# Interface swaps in a minibinder against a DUF2141 protein

The target was a DUF2141 domain-containing protein from Caulobacteraceae.

Target sequence: MLFLAAALLLLTTQAAPADSSVVVTFETGARTGSVMVALYDSEAAYNGGPAVARLAVPADGPVVARFDHLPAGDYAVKAFHDVNGDGRMNANPFGIPIEPYAFSNNAVGNMGPARWAAARFPVSGQTAQTISIR

Starting binder sequence: SLTVEDLKKILKQVLKNVKELLKIVEKGDYSEELVNEVYDLRDKLAELIKKLKDKKELTEEDVKSIGEVIKEHWKIIFNQ

Predicted starting complex, target first:
Amino acid sequence: MLFLAAALLLLTTQAAPADSSVVVTFETGARTGSVMVALYDSEAAYNGGPAVARLAVPADGPVVARFDHLPAGDYAVKAFHDVNGDGRMNANPFGIPIEPYAFSNNAVGNMGPARWAAARFPVSGQTAQTISIR
Amino acid sequence: SLTVEDLKKILKQVLKNVKELLKIVEKGDYSEELVNEVYDLRDKLAELIKKLKDKKELTEEDVKSIGEVIKEHWKIIFNQ
């Protein structure tokens, strides 16, 4: 009993300090609807896992997404501008998105998302990103 | 403007992207639902590309099928 309890305590990890932040400023073309923002804290999350945080930021004012209380680490952002406010990415008849989308570092994909390696950025303390989404 | 040959190239690139994603999600700790969705999308894309291989013109049904697979791809990309 005592040995098992000590082993369990040794296997528990201390949570990393969550005192970092990310502020993402979006430069948009249209001023309607909202910019839908997702923050990912790992390559696995970015490629198909859950976002650590999501925000919808109205585009009729400053388009700034703030994420507080983050542990230090690598992050990436996926965003699209829901210009008409229907909560969906609009596309042409061939399914190719016509609403703006973007990734952190202004990384570019090829008929798909920018790769994690291009979109990831280190976060330690107060970190800022400026993303063009037009 | 997009040609039929441009759309075939786009579909082949999308299939390449989906195959790479499949390799990632098969090895990781992802839900069965996601893994099955990526498998199904790969199969739909491969079959669609084969159907369109020798076509010079697209029917309305072809356009709808292309739209559905590309839209499904983008939903997966945005983790939706």

All structures and binding outcomes were computational predictions, not measurements.

## The Asn47–Gly48 loop and Lys78 strand of the target

The Ile24→Lys mutant was predicted to associate far less readily than the parent sequence, meaning the best design so far. Ile24, in binder helix 1, had packed against target Asn47, and the mutant could not be placed reliably. A positive charge may have been unwelcome near target Arg115.

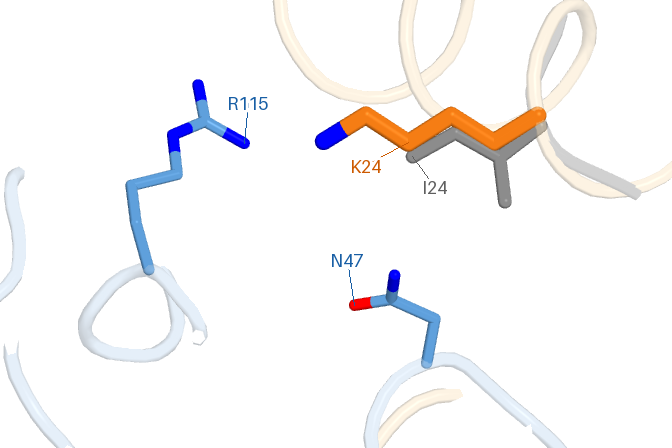
Ile24→Lys overlaid on the parent pose near target Asn47 and Arg115, with the old side chain gray, the new one orange and target residues blue. Throughout, dashed lines are the polar contacts of just the one model drawn; the discussion ignores those that don't recur across predictions.

Applied to the parent sequence, Leu2→Ala with Phe78→Val strongly disfavored predicted binding. Binder Leu2 had only grazed target Phe94, whereas binder Phe78, in helix 3, had rested on target Lys78, Ala79, Phe80 and Tyr101. No dependable complex emerged. Valine was plausibly too short to replace the ring, although neither swap was tested alone.

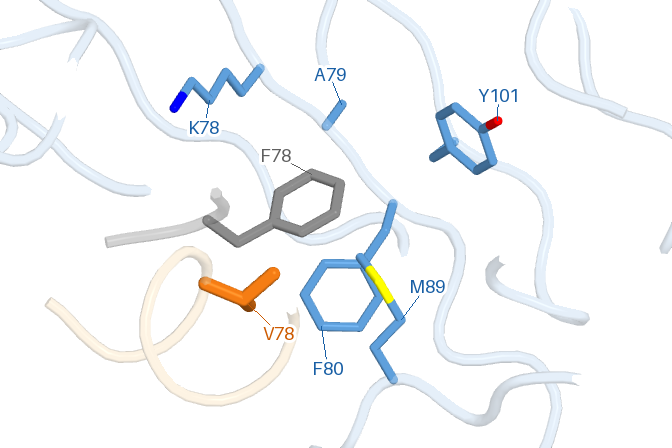
Phe78→Val with target Lys78, Ala79, Phe80, Met89 and Tyr101.

The computed consequence of Leu34→Phe was strengthened binding, and the swap was carried forward. This helix 2 position packed against target Gly48 both before and after. Glycine leaves its backbone accessible, and a flat ring may have covered it better than leucine did.

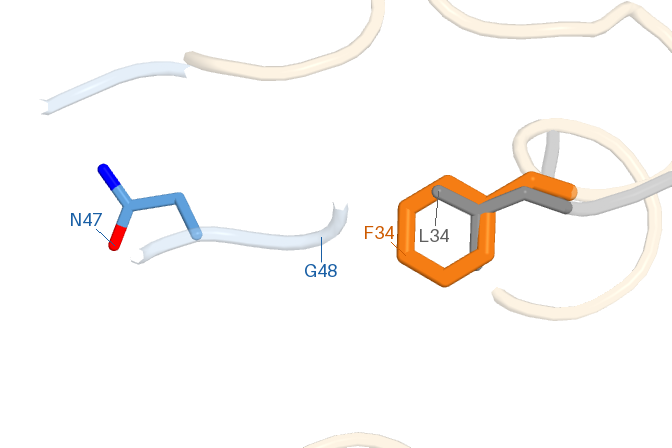
Leu34→Phe with target Asn47 and Gly48.

The Asn79→Gln mutant was modelled as associating far less readily than the new parent sequence. In the binder's tail, Asn79 had hydrogen-bonded to target Tyr40 and Lys78, to the backbone of Ala45 and Gly49, and through its own backbone to Arg54. Glutamine gave no credible pose, probably because its extra methylene pushed the amide out of register with these partners.

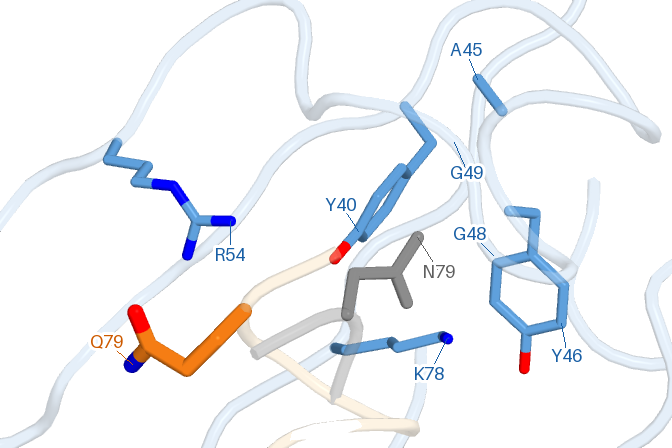
Asn79→Gln with target Tyr40, Ala45, Gly49, Arg54 and Lys78.

Introducing Leu21→Phe strongly disfavored computed binding. Leu21, in binder helix 1, had lain against target Asn47, and the mutant's placement became uncertain. The rigid ring may have been awkward to accommodate in this sequence, but that contact alone did not explain so large a loss.

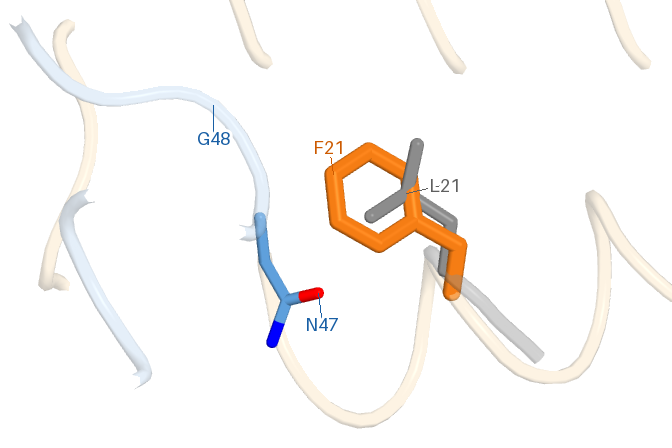
Leu21→Phe overlaid on the parent pose near target Asn47 and Gly48.

The predicted result of Leu21→Ile with Val25→Pro was greatly weakened binding. Binder Leu21 had packed against target Asn47, which Val25 only brushed, and no reliable pose remained. Proline lacks the backbone NH used in helical hydrogen bonds and may have distorted helix 1, though isoleucine could also have contributed.

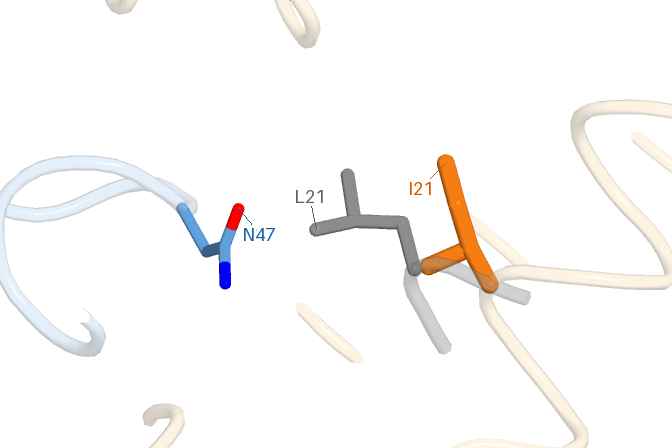
Leu21→Ile with target Asn47.

The Phe78→Tyr mutant was expected to associate far less readily than the parent sequence. Binder Phe78 had been nestled among target Lys78, Phe80, Met89 and Tyr101, but tyrosine yielded no convincing complex. The added hydroxyl presumably lacked room or a hydrogen-bond partner in this largely nonpolar pocket.

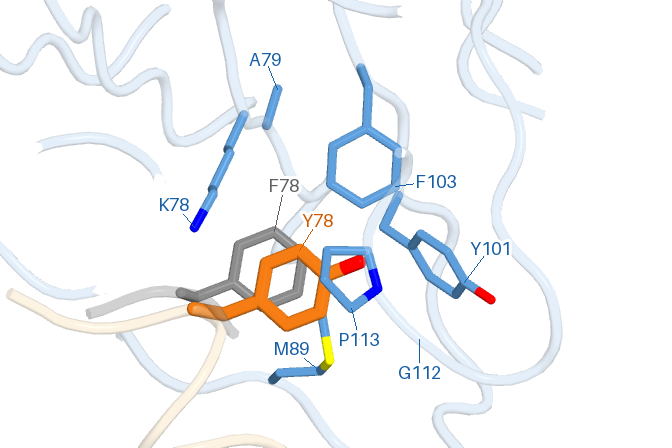
Phe78→Tyr overlaid on the parent pose near target Lys78, Met89, Tyr101 and Phe103.

## The Asn110 and Phe94 loops and the Met89 pocket of the target

Applied together, Gln13→Leu and Leu21→Phe disfavored predicted binding. Binder position 13 traded a hydrogen bond to target Asn110 for packing against Met111, while binder Phe21 met target Asn47. Binder Tyr30 shifted from target Ala44 and Gly48 to Asn47, and binder Ile24 lost its contact. Unlike Leu21→Phe alone, the pair retained a pose, suggesting that the ring could fit if its neighbors rearranged.

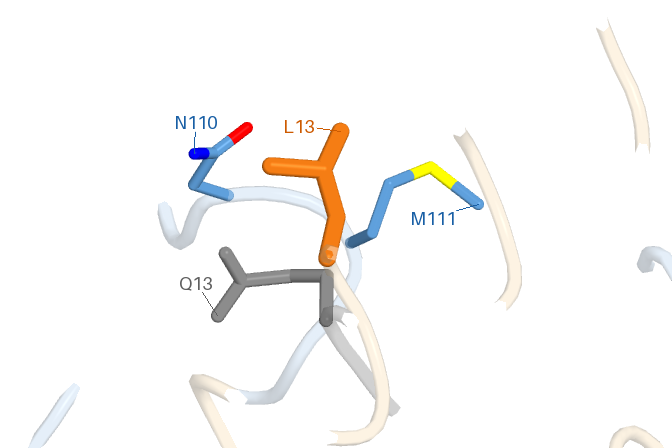
Gln13→Leu with target Asn110 and Met111.

The modelled consequence of Phe34→Met with Phe78→Tyr was severely weakened binding. The binder's original rings had packed against target Gly48 and the Met89 pocket, respectively, and the mutant could not be positioned with confidence. Methionine thus did not rescue the tyrosine swap, and its own effect remained unknown.

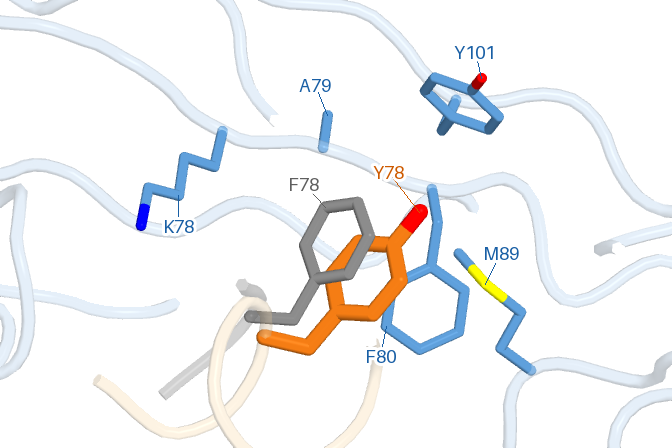
Phe78→Tyr overlaid on the parent pose near target Lys78, Phe80, Met89 and Tyr101.

The Gly67→Met mutant was predicted to associate much less readily than the parent sequence. Gly67, in binder helix 3, had skimmed target Pro93, Phe94 and Gly95, and methionine left no trustworthy pose. Having no side chain there may have let the helix approach this loop.

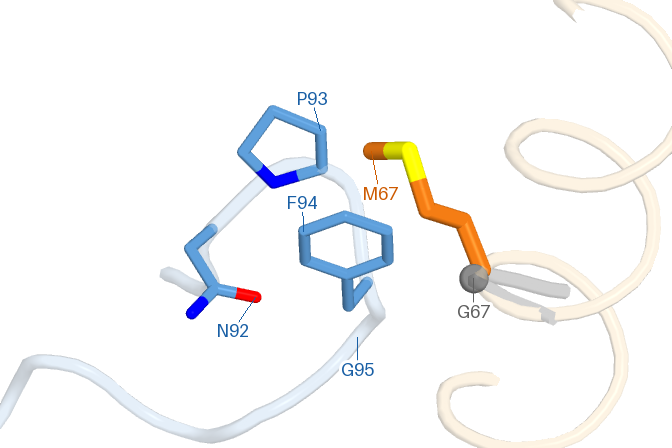
Gly67→Met overlaid on the parent pose near target Asn92, Pro93, Phe94 and Gly95.

In the parent sequence, Phe78→Leu was computed to be roughly binding-neutral and was not adopted. Leucine kept contact with target Phe80 and Met89 and exchanged Lys78 and Tyr101 for Phe103. Elsewhere, binder Leu58 and Ile70 reached target Phe94, while binder Ile24 left target Asn47. The pocket apparently needed nonpolar bulk more than aromaticity.

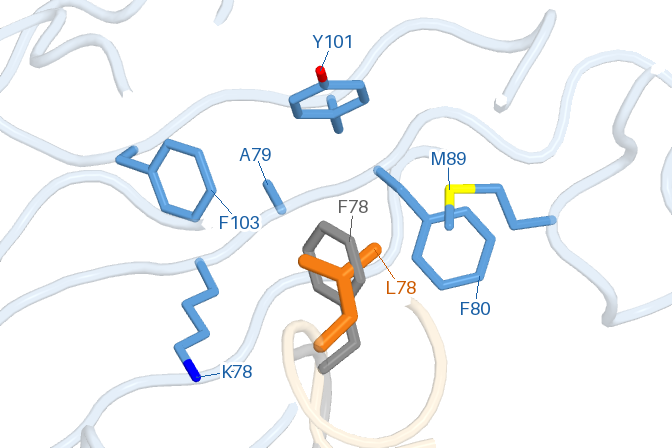
Phe78→Leu with target Lys78, Phe80, Met89, Tyr101 and Phe103.

The predicted effect of Leu2→Pro with Val63→Ile was greatly strengthened binding, and both swaps entered the parent sequence. In the binder's N-terminal loop, Pro2 packed against target Phe94, which leucine had only grazed. Binder Ile63, in helix 3, kept valine's contact with target Phe94 but lost Pro93. Binder Trp74, Ile77 and Phe78 gained contacts with target Met111, Phe103 and Ala79, respectively, while binder Asn79 lost its bond to target Gly49. Snugger packing around Phe94 may have reseated the helix, but neither swap could be credited alone.

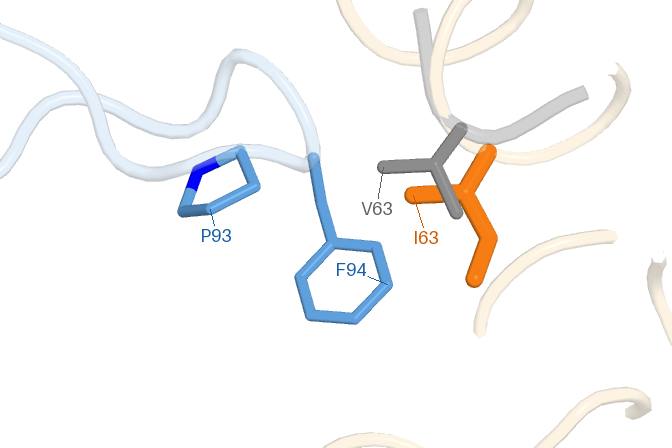
Val63→Ile with target Pro93 and Phe94.

## Helix 1 and the C-terminal region of the binder

The Ile24→Gln mutant was expected to associate about as readily as the parent sequence and was not kept. A hydrogen bond to target Asn47 replaced the packing there, and binder Ile70 gained contact with target Ile96. A neutral amide seemed acceptable where lysine had not been.

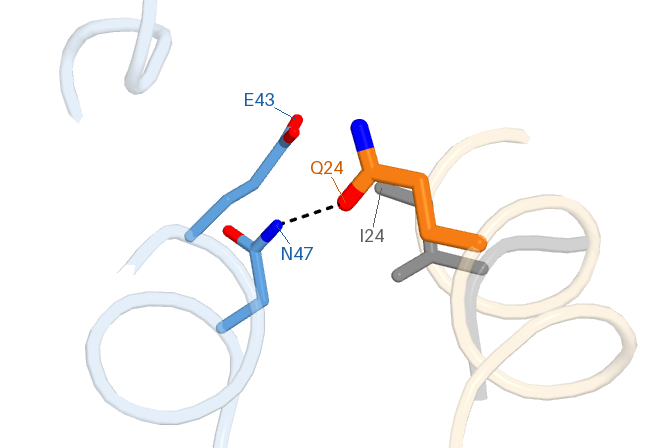
Ile24→Gln with target Glu43 and Asn47.

Applied to the parent sequence, Gln80→Asn was about neutral for modelled binding and was set aside. The binder's last residue left target Phe80 for Gly48 and Gly49, and its backbone hydrogen-bonded to target Tyr40 and Arg54. These gains and losses may have cancelled.

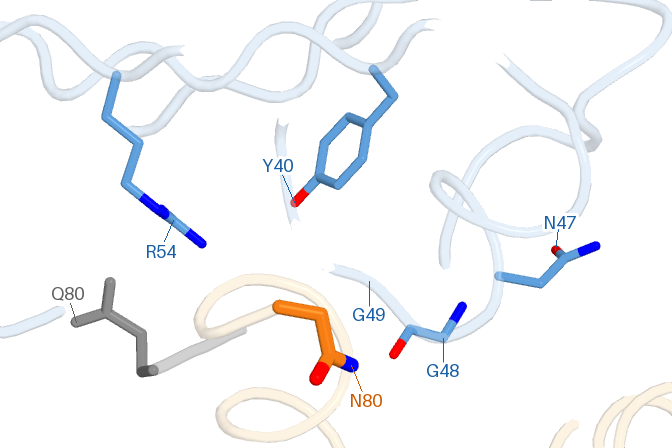
Gln80→Asn with target Tyr40, Gly48, Gly49 and Arg54, the parent binder overlaid on the mutant pose.

The computed consequence of Gln13→Glu was essentially preserved binding, and the parent sequence kept glutamine. Glutamate maintained the hydrogen bond and packing with target Asn110 and added contact with Met111. Its similar shape and ability to accept a hydrogen bond probably accounted for the tolerance.

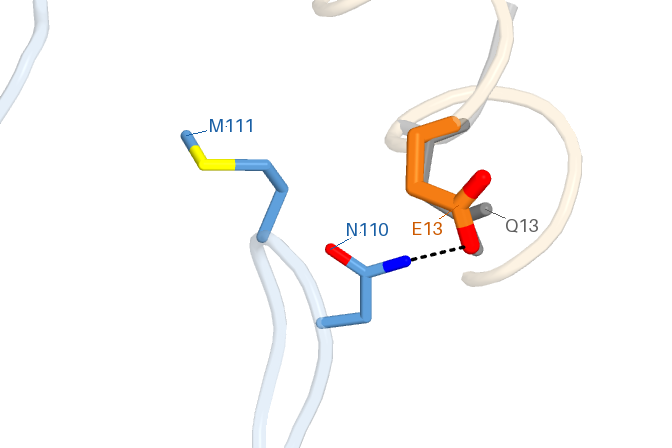
Gln13→Glu with target Asn110 and Met111.

The Ile77→Gln mutant was predicted to associate more readily than the parent sequence and replaced it. Glutamine kept the backbone hydrogen bond to target Lys78 and the packing against Pro113, but lost Phe103 and Gly112. Binder Tyr30 gained a bond to the backbone of target Asn47, binder Asn79 regained one to target Tyr40, and binder Gln80 left target Phe80. The benefit may therefore have been indirect, arising from better-placed polar groups elsewhere.

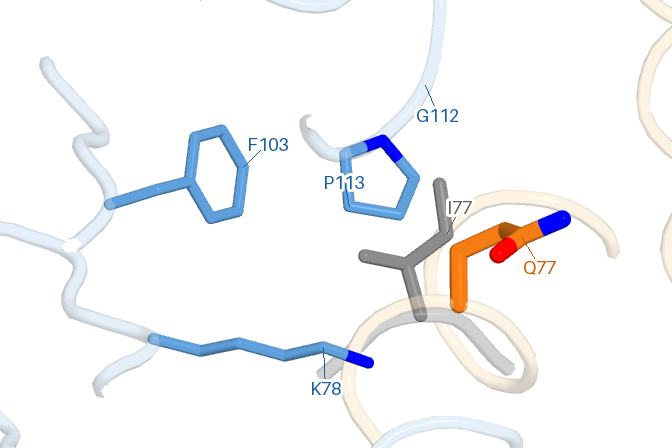
Ile77→Gln with target Lys78, Phe103, Gly112 and Pro113.

Introducing Lys71→Phe into helix 3 disfavored predicted binding. The ring retained lysine's contacts with target Ala91 and Gly95 and added Met89. However, binder Phe78 lost target Ala79, and binder Asn79 lost its bond to the backbone of target Tyr46. Bulk at the pocket's edge may have unsettled these anchors.

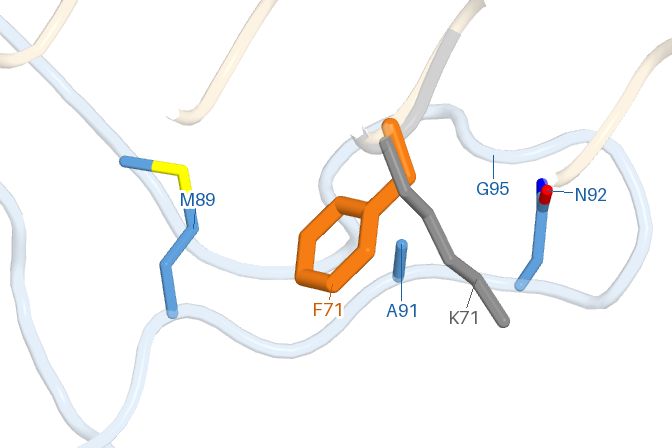
Lys71→Phe with target Met89, Ala91, Asn92 and Gly95.

The modelled result of Ile24→Pro with Gln80→Met was weakened binding. Binder Met80 spread across target Met36–Ala38 and Lys78–Phe80, and its backbone bonded to Arg54, which glutamine had only brushed. Binder Pro24, however, scarcely reached target Asn47, and binder Tyr30 lost its bond to that residue and its packing against target Gly48. Distortion of helix 1 may have outweighed the new contacts, although the swaps were not separated.

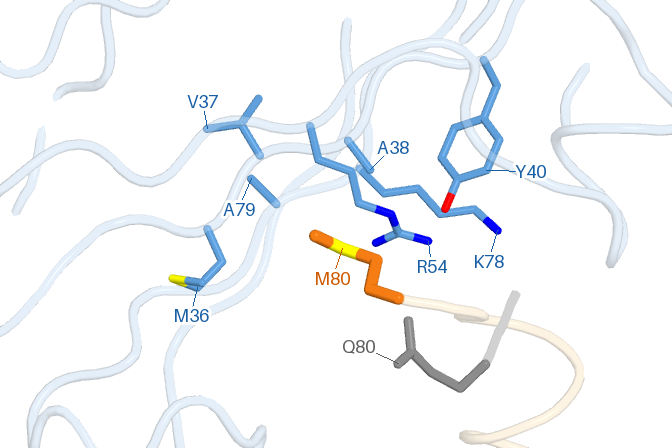
Gln80→Met with target Met36, Val37, Ala38, Arg54 and Lys78, the parent binder overlaid on the mutant pose.

## The whole interface

The best design carried Leu2→Pro, Leu34→Phe, Val63→Ile and Ile77→Gln. Its interface was modelled with confidence, and its predicted binding was far better than that of the starting binder.

Final binder sequence: SPTVEDLKKILKQVLKNVKELLKIVEKGDYSEEFVNEVYDLRDKLAELIKKLKDKKELTEEDIKSIGEVIKEHWKIQFNQ

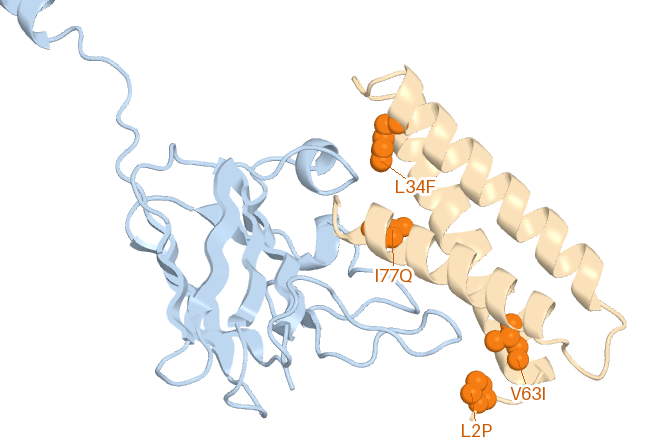
The final complex, with the target pale blue, the binder pale orange and side chains that differ from the start as orange spheres.

The predictions favored a binder anchored by Phe or Leu at position 78, in the target's Met89 pocket, and by Asn79 in the adjacent hydrogen-bond network. They also favored binder Phe34 over target Gly48, the binder's Pro2 and Ile63 pair around target Phe94, and Gln at position 77. Binder position 13 accepted Gln or Glu opposite target Asn110, and position 24 accepted Ile or Gln opposite target Asn47. Binder Asn17, Tyr30 and Trp74 also formed part of the interface but were never varied.

The predictions disfavored a hydroxyl at binder position 78, a longer amide at 79, lysine at 24, methionine in place of Gly67, and phenylalanine at 21 or 71. Valine at 78 and proline within helix 1 also appeared unfavorable, though both were tested only in double mutants.